# Side-chain substitutions in a minibinder against a helix-turn-helix regulator

The target is a helix-turn-helix transcriptional regulator from the Terrabacteria group.

Target sequence: MKKQDCEKAGVFGMCPFVTAQHLLSGKWAILILQKLADGPKRFGALQRQIDITQATLSNQLKHLEGEGLIHREVFAEVPPRVEYSLTPIGEAFRPVLESIETWGNAYIAYLKEKTAH

Starting minibinder: PTKKEQAREHLIRAYYEFKELSKKYHNEEAANDIIPALARGNDFLDDRKEGDPDSDIDNYFKDFDREYDELIAELKAQ

Predicted starting complex, target first:
Amino acid sequence: MKKQDCEKAGVFGMCPFVTAQHLLSGKWAILILQKLADGPKRFGALQRQIDITQATLSNQLKHLEGEGLIHREVFAEVPPRVEYSLTPIGEAFRPVLESIETWGNAYIAYLKEKTAH
Amino acid sequence: PTKKEQAREHLIRAYYEFKELSKKYHNEEAANDIIPALARGNDFLDDRKEGDPDSDIDNYFKDFDREYDELIAELKAQ
Repeated sequence: MKKQDCEKAGVFGMCPFVTAQHLLSGKWAILILQKLADGPKRFGALQRQIDITQATLSNQLKHLEGEGLIHREVFAEVPPRVEYSLTPIGEAFRPVLESIETWGNAYIAYLKEKTAH
Repeated sequence: PTKKEQAREHLIRAYYEFKELSKKYHNEEAANDIIPALARGNDFLDDRKEGDPDSDIDNYFKDFDREYDELIAELKAQ
């Protein structure tokens, strides 16, 4: 870890943890990225898989696209078809998703032991 | 035509109508703002299962028409 970069007051683009926290902020970003790791998806598929309102998903997709993590492909049909996918830097998030799953499963086991009594 | 076919035609008409209105209101930069809504409507129709009631289409398109009206209002406001 580069402690000097995080000691610069957690500036976006300088501290990797602040940068990641900004990009993954909110309730939905990790879930959206996790679903897109399976391949391109249409809006409806994402919405059904995440249990999220249309307005919230639309805003989250705009945010992730604006940050360069996902790509929106418009296919020239009438009416147009749209698919969302990970960009190359979004694809680089896969090892993070794997680590989150590993740690998340450990925490879930901790929760089950905590409530078993 | 089936309710599903009528609904798809509705999306097609909305696509062309919105393009013409964007020209009318001198806001062609916004002409593509309707595309996500059209794509969602098309996805809804494509994802329907055998046995799904036609009333679901009617209910979905009430929401679509409301979103369309909001897009038109934004188009006019520039």

All structures here are computed models, and the binding outcomes drawn from them are predictions rather than measurements.

## 1. Ile35Leu

Predicted affinity falls with Ile35Leu. In the starting design, Ile35 on binder helix 2 packs against the target's Val74 and Pro80, whereas the leucine variant cannot be placed reliably. Leucine is the same size but branches farther from the backbone, so shape probably matters on this nonpolar patch.

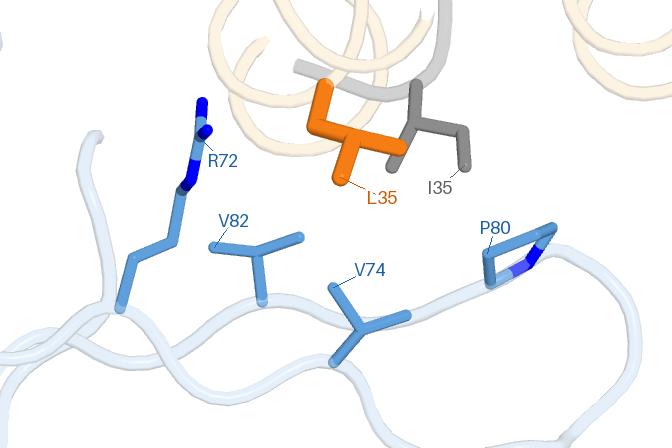
Ile35Leu near target Arg72, Val74, Pro80 and Val82, with the old side chain gray, the new one orange and target residues blue. In every panel, a dashed line is a polar contact in that particular model; the discussion ignores those that don't recur across predictions.

## 2. Ala39Thr and Asp43Gln

Ala39Thr with Asp43Gln comes out behind in the prediction. On helix 2, Ala39 rests against target Arg81 and Val82, while Asp43 forms a salt bridge with target Arg42. The variant's position is uncertain, and either added bulk or lost charge could be responsible.

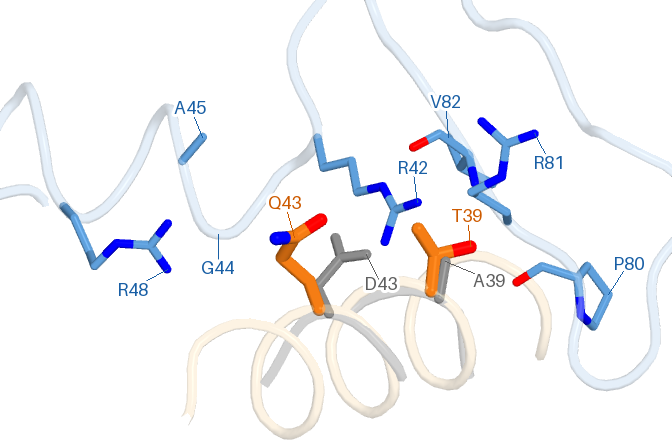
Ala39Thr and Asp43Gln, overlaid on the earlier pose, near target Arg42, Arg81 and Val82.

## 3. Ala39Val

Ala39Val is predicted to be deleterious. No dependable complex emerges, but valine's two extra methyl groups plausibly crowd the target strand at Arg81 and Val82, where alanine lets the helix lie close.

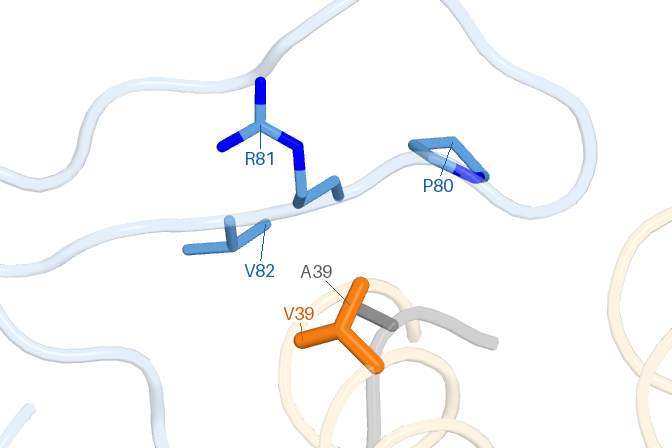
Ala39Val beside target Pro80, Arg81 and Val82.

## 4. Tyr60Leu

Tyr60Leu is predicted to be neutral and is not kept. Tyr60, on binder helix 3, only grazes target Gln54, and leucine makes no lasting contact. The aromatic ring seems to add little to the interface.

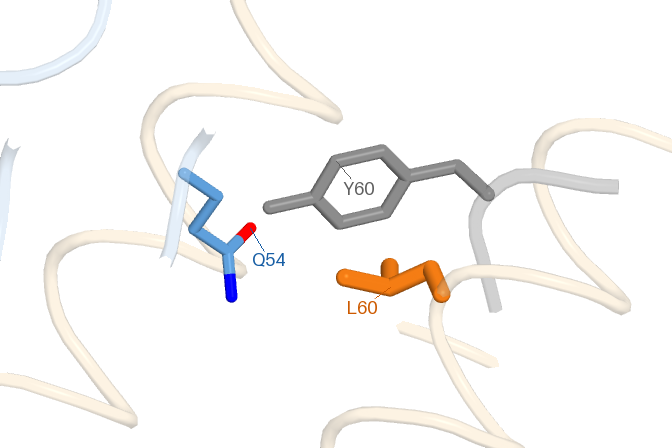
Tyr60Leu near target Gln54.

## 5. Ala39Ile

Computed binding goes down with Ala39Ile. Alanine's fit against target Arg81 and Val82 gives way to an unresolved binding mode. As with valine, a larger nonpolar side chain brings no reward, which suggests a shortage of room.

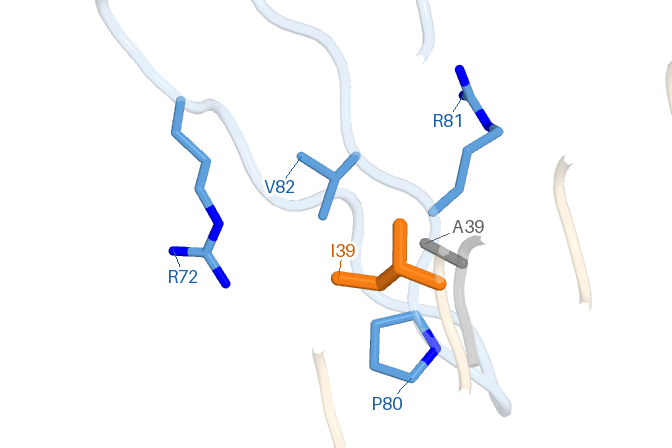
Ala39Ile with target Arg72, Pro80, Arg81 and Val82.

## 6. Ala39Asn and Asn42Trp

The variant carrying Ala39Asn and Asn42Trp is inferior by the score. The binder's Asn42 normally lies against target Pro79, one helical turn from binder Ala39. With both enlarged, the model finds no convincing arrangement. Crowding at position 39 would fit, but tryptophan's share cannot be separated.

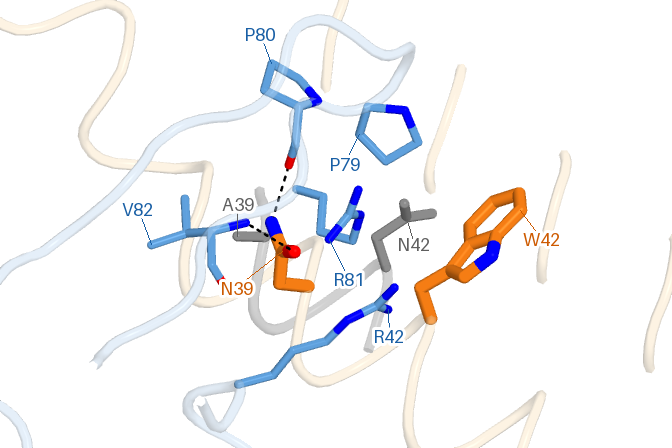
Ala39Asn and Asn42Trp near target Pro79, Pro80, Arg81 and Val82.

## 7. Asp43Glu

Predicted affinity rises with Asp43Glu, and this variant becomes the running best. Aspartate forms a salt bridge with target Arg42. Glutamate still packs against that arginine but instead hydrogen-bonds to the backbone of target Phe43 and Gly44. Its extra methylene probably lets the carboxylate reach the start of a target helix, where exposed amide groups suit a negative charge. Meanwhile, binder Asp47 replaces Asp46 as a salt-bridge partner of target Arg42.

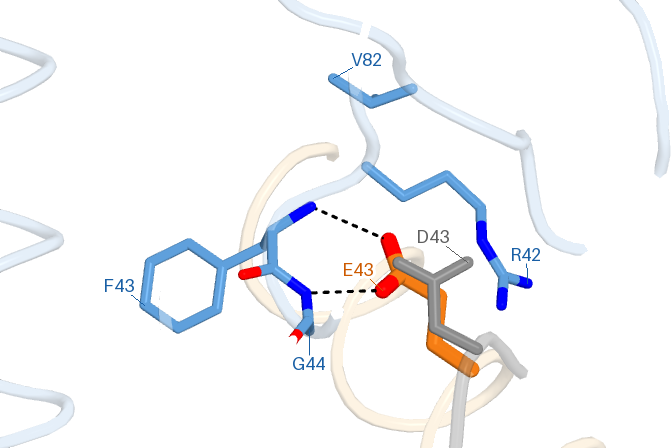
Asp43Glu beside target Arg42, Phe43 and Gly44.

## 8. Arg40Lys

Computed binding drops sharply with Arg40Lys. Arg40, on binder helix 2, packs against target Phe43 and Gln54, and the lysine variant has no trustworthy placement. Since the charge is preserved, arginine's reach or its flat guanidinium group is likely what counts.

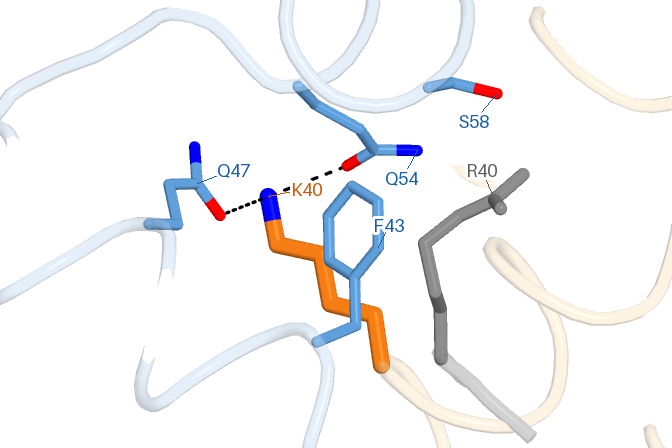
Arg40Lys with target Phe43, Gln47, Gln54 and Ser58.

## 9. Arg40Lys and Asp47Arg

Pairing Arg40Lys with Asp47Arg leaves the variant far behind in the prediction. Binder Asp47 bridges to target Arg42 and Arg48, so an arginine here could be repelled, although the new contacts are unresolved. Arg40Lys alone already causes a large decline, which obscures any cost of the charge reversal.

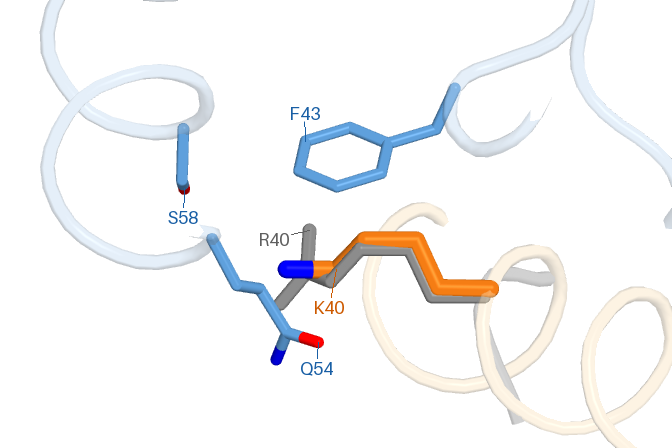
Arg40Lys, overlaid on the earlier pose, near target Phe43, Gln54 and Ser58.

## 10. Leu11Phe

Leu11Phe is inferior by the score. Leu11, on binder helix 1, makes only glancing contact with target Pro79 in the running best. An aromatic ring can stack on proline, but this variant does not dock convincingly, perhaps because the ring is too bulky.

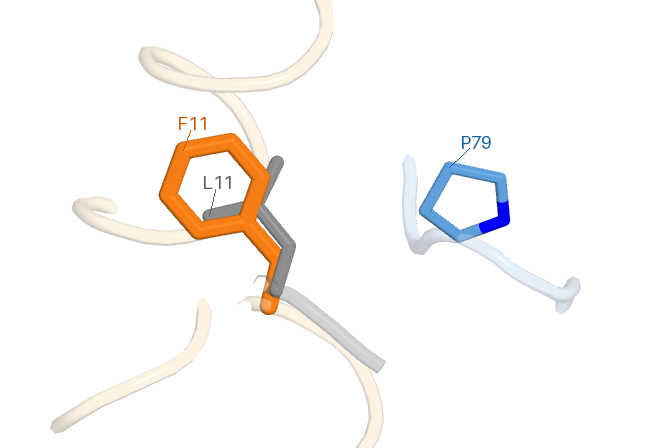
Leu11Phe beside target Pro79.

## 11. Asp47Asn

With Asp47Asn, predicted affinity falls. Asparagine is close to aspartate in size but lacks the charge behind the salt bridges to target Arg42 and Arg48. The variant's geometry is uncertain, yet the comparison suggests that an acid is useful here.

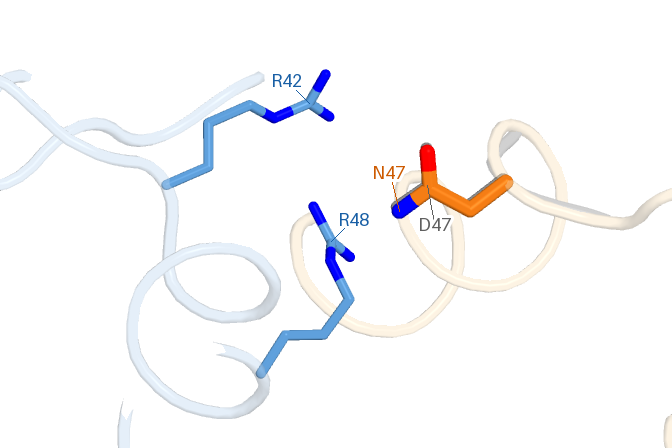
Asp47Asn with target Arg42 and Arg48.

## 12. Tyr16Ile and Tyr60Ser

Together, Tyr16Ile and Tyr60Ser are predicted to be deleterious. Binder Tyr16, on helix 1, covers target Val78, while Tyr60 skims target Gln54; neither replacement can be located with confidence. The neutral Tyr60Leu result points toward position 16, though serine might also weaken helix 3.

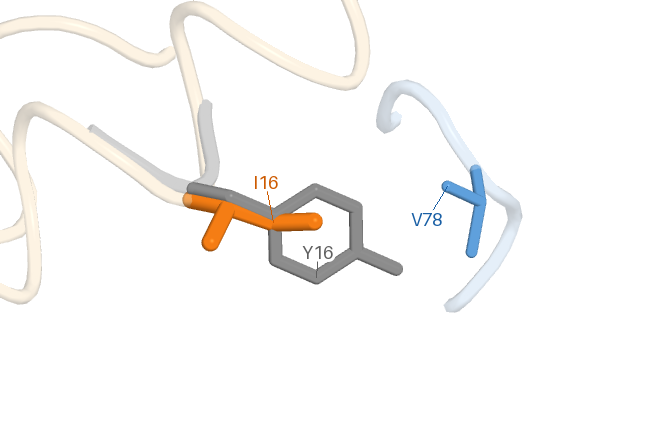
Tyr16Ile beside target Val78.

## 13. Pro1Met and Phe61Met

Computed binding goes up sharply with Pro1Met and Phe61Met, and both join Asp43Glu in the running best. Neither position, at the binder's N-terminus and in helix 3 respectively, holds a steady target contact before or after.

Elsewhere, binder Asn32 gains a backbone hydrogen bond to target Arg72, and binder Asp33 and Glu43 gain salt bridges to target Lys62 and Arg42. A subtle repacking of the binder is possible, but direct contacts do not explain the gain, and neither substitution can be credited alone.

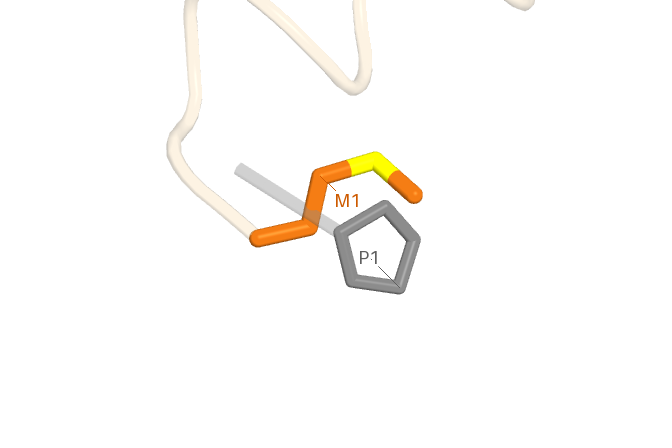
Pro1Met, with no target residue close enough to be drawn.

## 14. Asp33Gln and Asn42Met

Asp33Gln with Asn42Met is far inferior by the score. On helix 2, Gln33 still touches target Lys62 but cannot form aspartate's salt bridge. Met42 packs against target Pro79 as asparagine does, yet binder Ile12 loses its hold on target Val78 and Pro79. Both the missing charge pair and the disturbed packing may contribute.

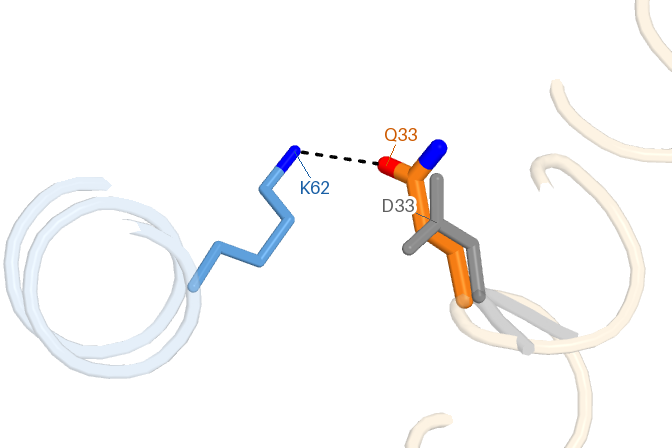
Asp33Gln beside target Lys62.

## 15. Asp33Trp and Arg40Tyr

Predicted affinity falls steeply with Asp33Trp and Arg40Tyr. The binder gives up the acid that pairs with target Lys62 and the arginine that lies against target Phe43 and Gln54. No reliable complex is modelled with the aromatic replacements, and their effects cannot be told apart.

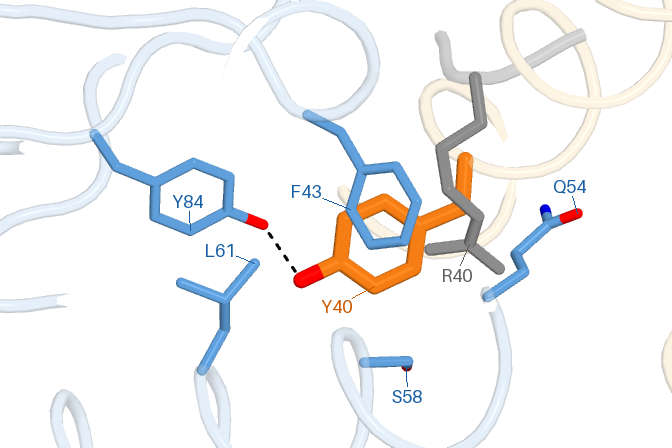
Arg40Tyr among target Phe43, Gln54, Ser58, Leu61 and Tyr84.

## 16. Leu38Met and Glu43Lys

Leu38Met plus Glu43Lys is predicted to be strongly deleterious. In the running best, Leu38 brushes target Pro79 and Pro80, while Glu43 pairs with target Arg42 and hydrogen-bonds to the target backbone at Phe43, Gly44 and Ala45. Lysine cannot accept those bonds and brings a like charge toward the arginine. That is a plausible cause, though the variant's placement is unclear and methionine may add to the cost.

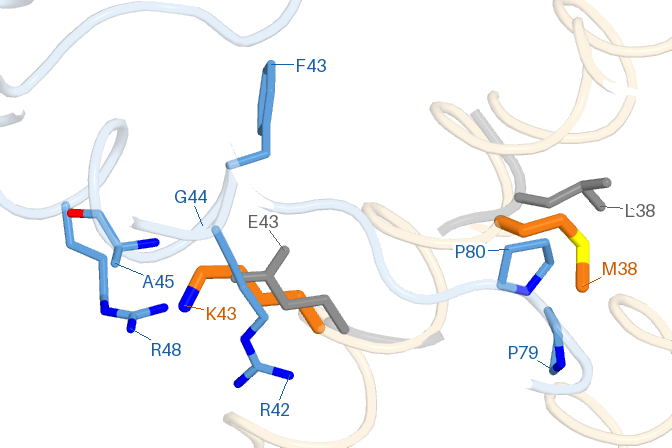
Leu38Met and Glu43Lys, overlaid on the earlier pose, near target Arg42, Phe43, Gly44, Ala45, Pro79 and Pro80.

## 17. Leu38Ile

Leu38Ile comes out far behind in the prediction. Both side chains touch target Pro79 and Pro80 only lightly, so local contacts do not explain it. The losses lie elsewhere: binder Tyr15 leaves target Val78, binder Asn32 loses its hydrogen bond to target Arg72, and binder Asp33 its salt bridge to target Lys62. Branching next to the backbone may shift how helix 2 sits.

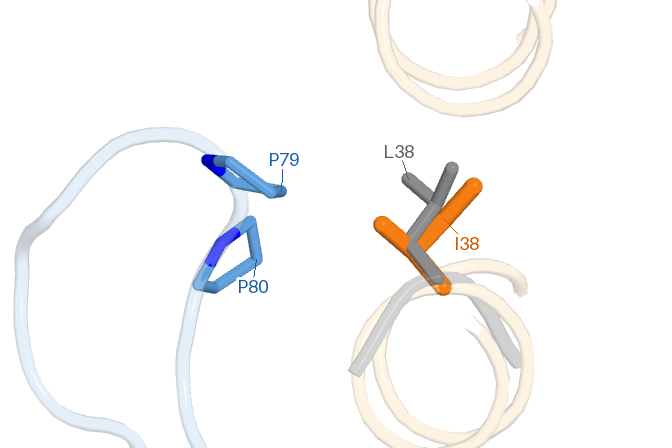
Leu38Ile beside target Pro79 and Pro80.

## 18. Pro36Asp

Pro36Asp is superior by the score and is carried into the running best. Proline, on helix 2, merely packs against target Arg72, whereas aspartate forms a salt bridge with it. Binder Leu11 and Leu38 settle onto target Pro79 and Pro80 respectively, and binder Asn42 gains a hydrogen bond to the backbone of target Pro79, although binder Glu43 loses its salt bridge to target Arg42. The new charge pair probably helps, and removing proline may also relax the helix.

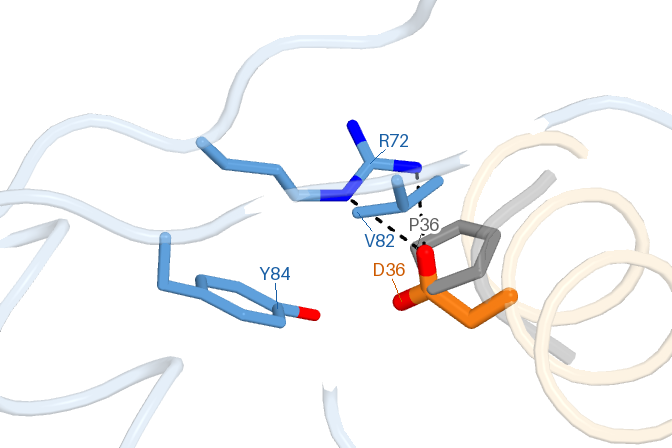
Pro36Asp with target Arg72, Val82 and Tyr84.

## 19. Ile35Val and Ala39Val

Computed binding goes down sharply with Ile35Val and Ala39Val. The shorter Val35 scarcely reaches target Val74 and Pro80, while Val39 adds target Pro80 to alanine's contacts. Binder Asp47 regains a salt bridge to target Arg42, but the loop contacts just gained by binder Leu11, Leu38 and Asn42 disappear. Valine at 39, already unfavorable in the starting design, may wedge the surfaces apart, and looser packing at 35 may compound this.

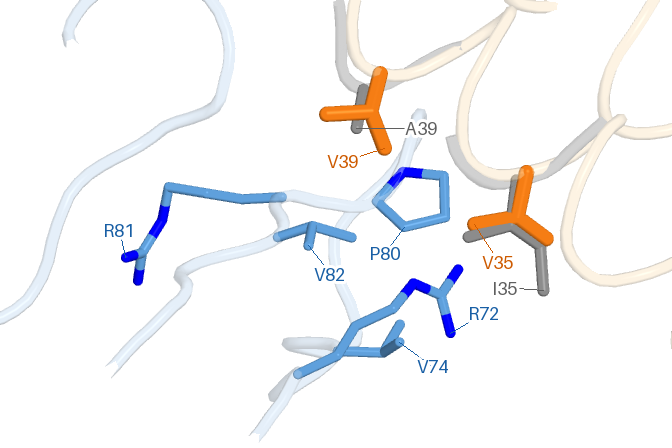
Ile35Val and Ala39Val near target Arg72, Val74, Pro80, Arg81 and Val82.

## What the predictions favor

The best design overall carries Pro1Met, Pro36Asp, Asp43Glu and Phe61Met. Its predicted binding is far above that of the start, and its interface is modelled with confidence.

Final sequence: MTKKEQAREHLIRAYYEFKELSKKYHNEEAANDIIDALARGNEFLDDRKEGDPDSDIDNYMKDFDREYDELIAELKAQ

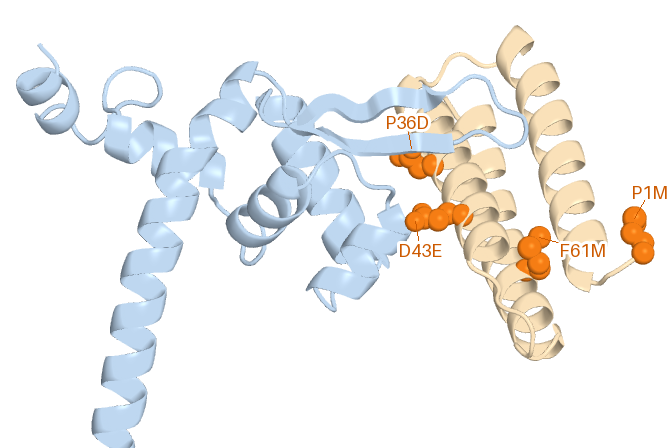
The final complex, with the target pale blue, the binder pale orange and side chains that differ from the start as orange spheres.

The predictions favor closely fitted packing around the target's Val78, Pro79 and Pro80 loop, supplied mainly by binder Leu11, Ile12, Tyr15, Tyr16, Ile35 and Leu38, with Asn42 bonding to the loop's backbone. Binder position 39 does best as a small alanine against the target strand, and position 40 as arginine against target Phe43 and Gln54.

Around this core, they favor acids facing the target's basic residues: binder Asp33, Asp36, Asp46 and Asp47 pair with target Lys62, Arg72, Arg42 and Arg48 respectively. At binder position 43 they prefer glutamate, which reaches the backbone at the start of a target helix. The two methionines are favored as a pair, for reasons that remain unclear.

The changes to avoid, by these predictions, are enlarging binder Ala39 or Leu11, replacing Arg40, and neutralizing or reversing the interface acids. Even exchanging leucine and isoleucine at binder position 35 or 38 is disfavored, so a side chain here needs a matching shape as well as suitable chemistry.